Designing a minibinder for a DinB-like protein

The target is a DinB-like domain-containing protein from an unclassified member of candidate division NC10. Its binding site is largely helical, with a hydrophobic patch bordered by charged side chains and loops.

Target sequence: MTTEAGRRDALLAELDEAFADLQRTYRDLSDAQKRVVMQGTWSVKDILVHIAGWHREMAAALARLARGEKPVPEGVDYKDVDAWNARWVEASRQTPVTAVERELADSFVGFRQGVGALPENRLAPGRTADKIIHEVGMDHYRHHAVQIRAWREREGL

Starting binder, 63 residues: MSEEDARILRELLEKYERFRLEFLESGDDDDEDSRELFGLFFQNRFFPKDAEEWLQDYDASND

Here is the predicted structure of the unmutated complex.
Amino acid sequence: MTTEAGRRDALLAELDEAFADLQRTYRDLSDAQKRVVMQGTWSVKDILVHIAGWHREMAAALARLARGEKPVPEGVDYKDVDAWNARWVEASRQTPVTAVERELADSFVGFRQGVGALPENRLAPGRTADKIIHEVGMDHYRHHAVQIRAWREREGL
Amino acid sequence: MSEEDARILRELLEKYERFRLEFLESGDDDDEDSRELFGLFFQNRFFPKDAEEWLQDYDASND
Repeated sequence: MTTEAGRRDALLAELDEAFADLQRTYRDLSDAQKRVVMQGTWSVKDILVHIAGWHREMAAALARLARGEKPVPEGVDYKDVDAWNARWVEASRQTPVTAVERELADSFVGFRQGVGALPENRLAPGRTADKIIHEVGMDHYRHHAVQIRAWREREGL
Repeated sequence: MSEEDARILRELLEKYERFRLEFLESGDDDDEDSRELFGLFFQNRFFPKDAEEWLQDYDASND
């Protein structure tokens, strides 16, 4: 019986599937196409930048939870998500798309490792880590995958 | 937007509302840690308000 390992494995599998689905939406776009600003939103590049940023922040949060610590460090406040996203997007303005894609893949590995290192009792439905995994991981990827597909359909790409 | 993508957005909206209600109703220590992450989980940041507009546009175009 692997009830505890079953939930962690299920979360990791869902995470992998959703991340792969996201990557398929933009993988065949040119670098130039990935830099085109979507109507009223960011470019594909900007989407990847902010996902990588949240991967890094929340991998650290998961690591703190695994050590029995509070997930948010003293003096850090995530209430203004738009400000965090804007800072990362601005900082990456001159970063090549290929480097952003690499950073996204690397940050996903780090986030995934953070999930894998959590005790099973932290992964129960509705617990803080469960919400982080869904909101920063698979649900985040699925939402942006839909966004990119819709944009491509409108633009005939 | 495809019918499959519309279904995905509806599922995400429903899950988002469930998470939001759970935060509003809870008061234990895990909820305190979650409140520090509130900006990530609440106010439509990870489920942008434009997703509701996309579903409205989809429903209208399929009338």

The binder's first helix lies along target Asp139, Arg142 and Val146, while its second covers target Trp54, Met58 and Ile132. All structures and binding outcomes here are computed, not measured. Each step is compared with the parent sequence, meaning the best design so far.

Step 1. Does the E22I, L40E variant bind less well than the parent sequence?

Prediction: Yes, less well. Binder Leu40 rests against target Trp54, Met58 and Val81, whereas Glu40 finds no lasting partner, and the binder shifts. Position 22 has no stable contact either way. Putting a charge at a hydrophobic patch is the likely cost, though the mutations are not tested separately.

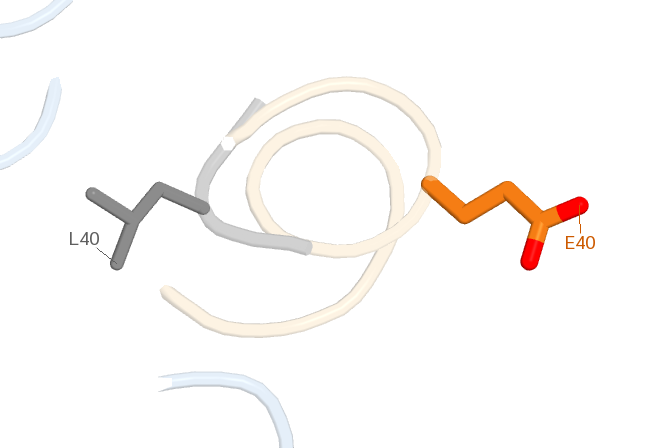
L40E, with the old binder overlaid on the new pose, has no target residue near enough to draw; close-ups show old side chains in gray, new ones in orange and target residues in blue. These views use one predicted model apiece and draw its polar contacts as dashes; the discussion ignores those that don't recur across predictions.

Step 2. Is binding stronger or weaker with D30I and R45G?

Prediction: Neither; about equal. The binder gives up the salt bridges from Asp30 to target Arg127 and from Arg45 to target Asp82. Its Tyr16 gains contacts with target Glu135 and Asp139, which may compensate. Neither mutation is kept at this step.

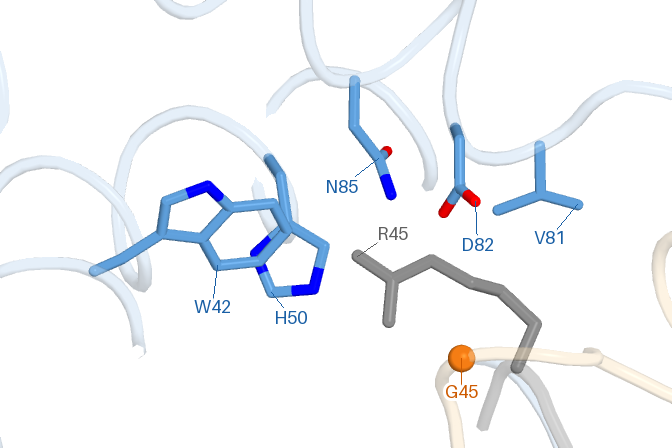
R45G, with target residues including Val81 and Asp82.

Step 3. Before S34A and E36P go on an order sheet, do they hurt binding?

Prediction: No, they are essentially neutral. Binder Ala34 still touches target Thr128, though without serine's hydrogen bond, and Pro36 sits against target Val72 as glutamate did. New salt bridges from the binder's loop to target Arg122 and Arg127 may offset the losses. The parent sequence stays.

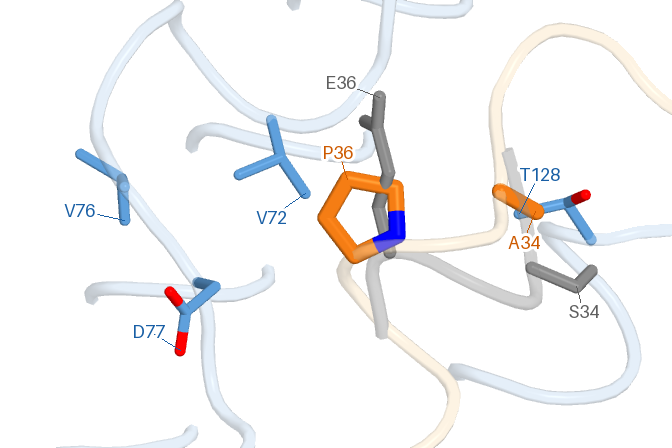
S34A and E36P, with target residues including Val72 and Thr128.

Step 4. Does the L12R, F41Y variant bind less well than the parent sequence?

Prediction: Yes, less well. Binder Leu12 fits against target Asp139, Arg142 and His143; Arg12 adds a salt bridge to target Glu135 but loses Arg142. Binder Phe41 touches target Lys131, Ile132 and Glu135, while Tyr41 retains only Glu135. The new polar bonds apparently cannot repay the lost packing, though either mutation could be responsible.

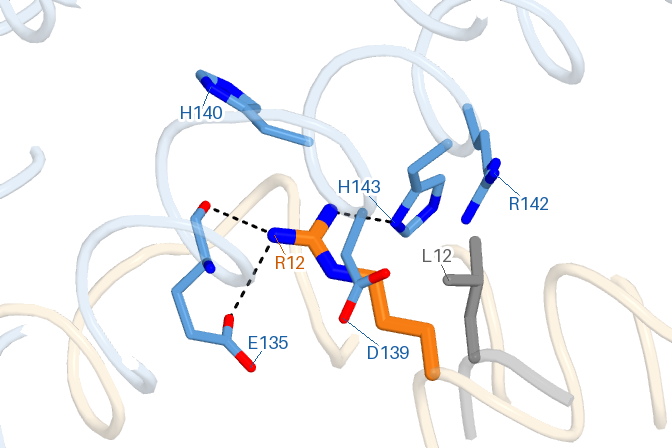
L12R, with target residues including Glu135, Asp139 and His143.

Step 5. Which word fits binding with K15Y and E36H: stronger or weaker?

Prediction: Weaker. In the parent sequence, Lys15 pairs with target Asp139 and Glu36 leans on target Val72. Tyrosine cannot form that salt bridge, which may matter, but the variant cannot be placed reliably on the target, so its contacts are unknown.

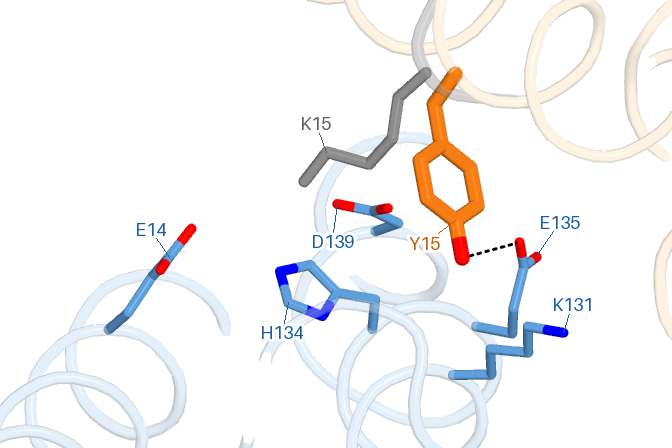
K15Y, with target residues including His134 and Asp139.

Step 6. Would choosing D30F hurt binding?

Prediction: No, it is essentially neutral. Binder Asp30's links to target Arg127 and Thr128 disappear, and Phe30 only grazes target Lys131. Those links seem dispensable, perhaps because water competes for them. The mutation is not kept.

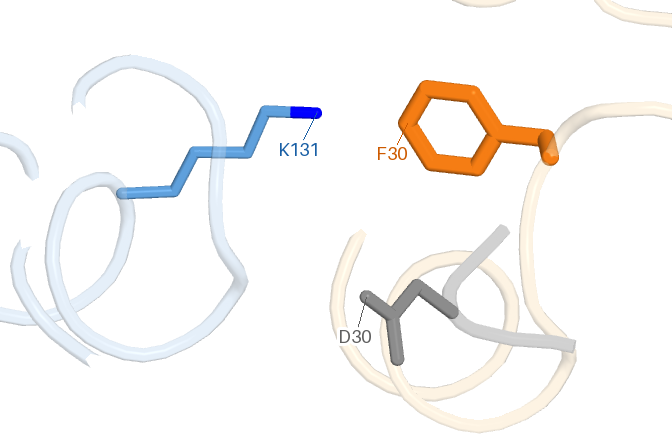
D30F beside target Lys131, with the old binder overlaid on the new pose.

Step 7. Does the D30H variant bind less well than the parent sequence?

Prediction: No, about as well. Binder His30 has no persistent contact in place of the bridge to target Arg127, and binder Phe46 and Pro48 lose some packing. Position 30 again looks tolerant, and the parent sequence stays.

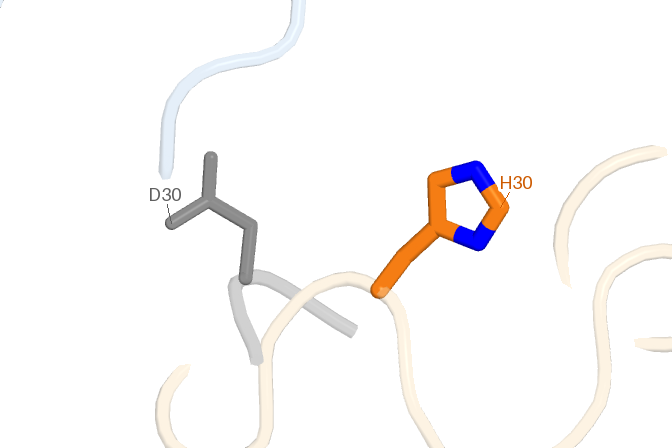
D30H, with the old binder overlaid on the new pose and no target residue near enough to draw.

Step 8. Is binding stronger or weaker with D5P?

Prediction: Weaker. Binder Asp5 touches target Val146 and forms a salt bridge with target Arg149. Proline removes the charge and may distort the first helix. Either could explain the result, since the variant's placement is uncertain.

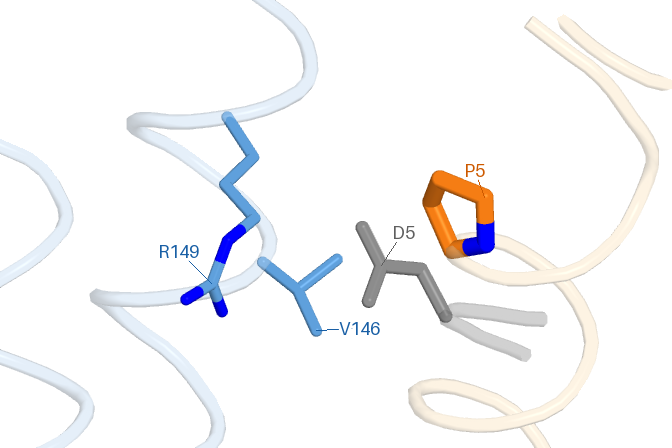
D5P, with target Val146 and Arg149.

Step 9. Before E11A is ordered, does it harm binding?

Prediction: No, it makes little difference. Alanine removes the salt bridge from binder Glu11 to target Arg142 and offers no replacement, suggesting that this pair contributes little. The parent sequence is unchanged.

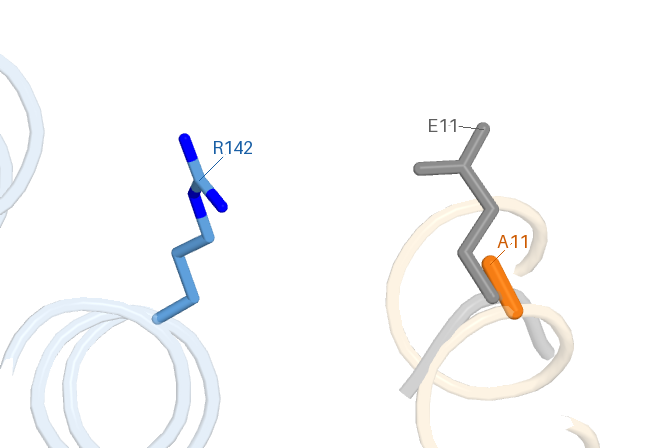
E11A, with target Arg142.

Step 10. Does the L9P, F41Y variant bind less well than the parent sequence?

Prediction: Yes, far less well. Binder Leu9 normally meets target Val146, and Phe41 meets target Ile132 and its neighbours. No dependable arrangement emerges for the variant. Proline lacks the backbone hydrogen a helix needs and plausibly disrupts the first helix, but F41Y may share the blame.

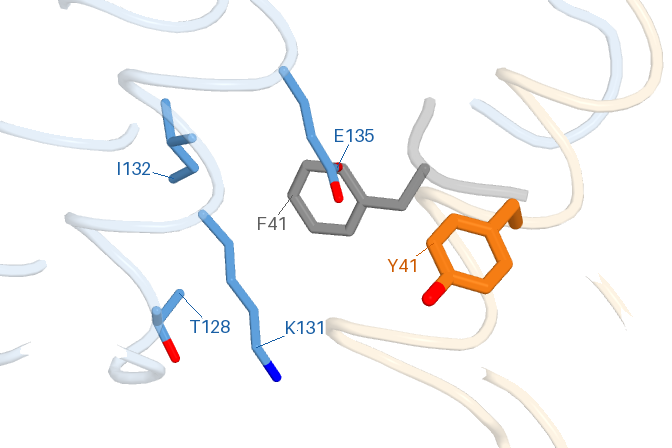
F41Y, with target Thr128, Lys131, Ile132 and Glu135.

Step 11. Pick the word for binding with M1L and D5S: stronger or weaker?

Prediction: Weaker. Binder Ser5 keeps contact with target Val146 but loses the bridge to Arg149. Binder Leu1 only brushes the target, without Met1's backbone hydrogen bond to target Glu153. Alongside step 8, this suggests that Asp5's charge is useful, although M1L may also contribute.

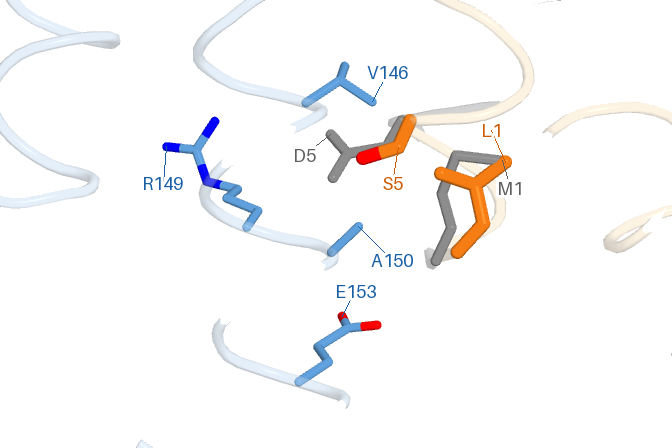
M1L and D5S, with target Val146, Arg149, Ala150 and Glu153.

Step 12. Would ordering I8K with F46Y cost any binding?

Prediction: No, the pair is essentially neutral. Binder Lys8 abandons isoleucine's packing against target Arg142 and Val146 and sits near the like-charged Arg149. Binder Tyr46 leaves phenylalanine's place by target Trp54 and Val136 to hydrogen-bond with Asp82. The contacts do not readily explain this tolerance. Neither mutation is kept.

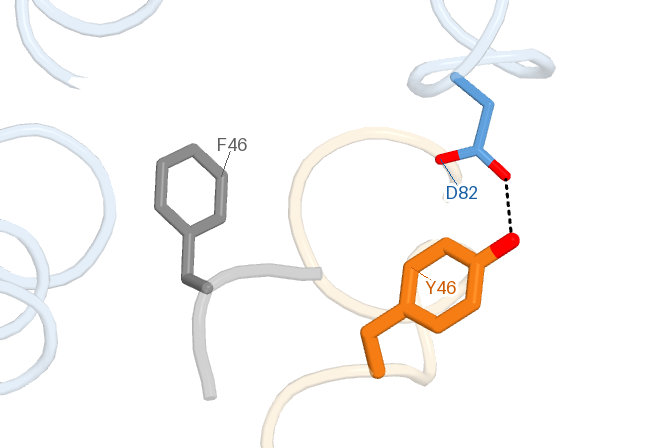
F46Y beside target Asp82, with the old binder overlaid on the new pose.

Step 13. Does the I8L, K15Y variant bind less well than the parent sequence?

Prediction: Yes, less well. Binder position 8, which faces target Arg142 and Val146, stays hydrophobic, while position 15 loses the charge that pairs with target Asp139. The modelled complex is too uncertain to read, but K15Y is the shared suspect with step 5.

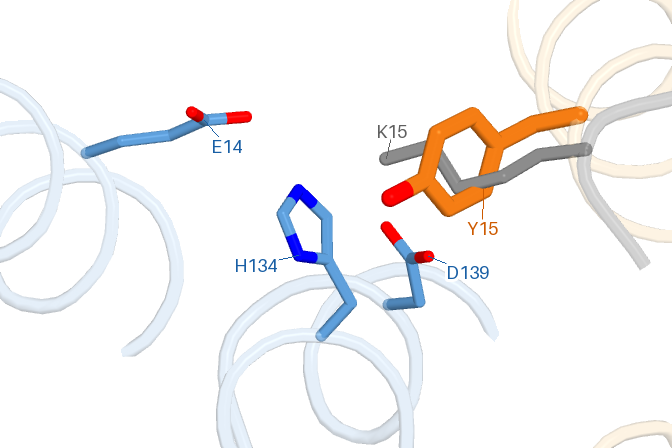
K15Y, with target Glu14, His134 and Asp139.

Step 14. Is binding stronger or weaker with K15R and R45G?

Prediction: Stronger. Binder Arg15 keeps the salt bridge to target Asp139 and adds a hydrogen bond to His134, despite lying near the target's positive Arg142. Binder Gly45 loses arginine's contacts with target Val81 and Asp82. Arg15's broad hydrogen-bonding group is a plausible cause, though neither mutation is tested alone. Both enter the parent sequence.

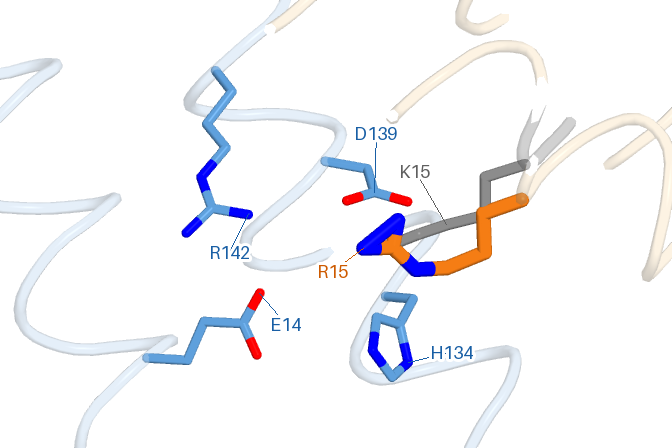
K15R, with target Glu14, His134, Asp139 and Arg142.

Step 15. Before G39Q goes on an order sheet, does it hurt binding?

Prediction: No, it helps. Binder Gly39 scarcely reaches the target, whereas Gln39 hydrogen-bonds to the backbone of target Tyr78 and Lys79 and rests against Lys79. The longer polar side chain probably suits this loop, and replacing glycine may also steady the second helix. G39Q is carried forward.

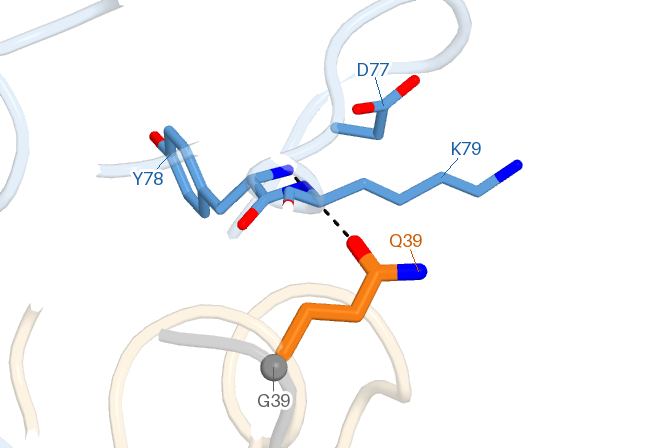
G39Q, with target Asp77, Tyr78 and Lys79.

Step 16. Does the D31E, D50N variant bind less well than the parent sequence?

Prediction: No, it binds better. Binder position 31 has no stable contact on either side of this comparison, and Asn50 keeps aspartate's hydrogen bond to target His143 but loses that to Gln147. These contacts do not explain the gain. It may arise elsewhere, as binder Asp33 and Glu36 pair with target Lys70 and binder Phe38 meets target Thr128. Both mutations are kept.

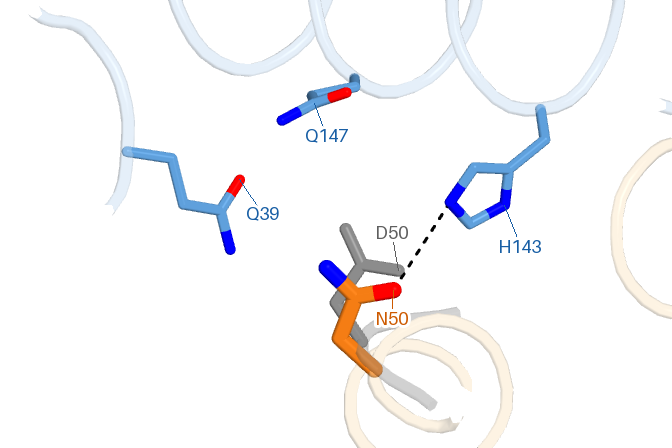
D50N, with target Gln39, His143 and Gln147.

The best design carries K15R, D31E, G39Q, R45G and D50N. It is predicted to bind far better than the starting binder, with a confidently modelled interface.

Final sequence: MSEEDARILRELLERYERFRLEFLESGDDDEEDSRELFQLFFQNGFFPKNAEEWLQDYDASND

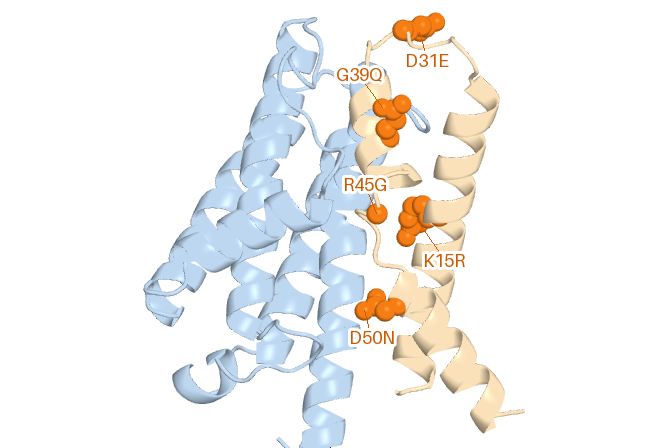
The final complex, with the target in pale blue, the binder in pale orange and side chains that differ from the start as orange spheres.

On the binder's first helix, the predictions favor hydrophobic Leu9 and Leu12 against the target stretch from Asp139 to Val146. Complementary charges flank them: an acid at binder position 5 for target Arg149, and a base at 15, arginine in the best design, for target Asp139.

On the second helix, they favor nonpolar Leu37, Leu40 and Phe41 over target Trp54, Met58 and Ile132. Glutamine is preferred to glycine at binder position 39, although its hydrogen bonds are not among the final model's contacts. Acidic binder residues 32, 33 and 36 meet target Arg122, Arg127 and Lys70 in that model, while the starting salt bridges from binder positions 11, 30 and 45 appear expendable.

The predictions argue against proline in the first helix, charge at binder positions 12 and 40, and tyrosine at 15 and 41. Apart from D5P, these cautions rest on paired mutations, so each remains an inference.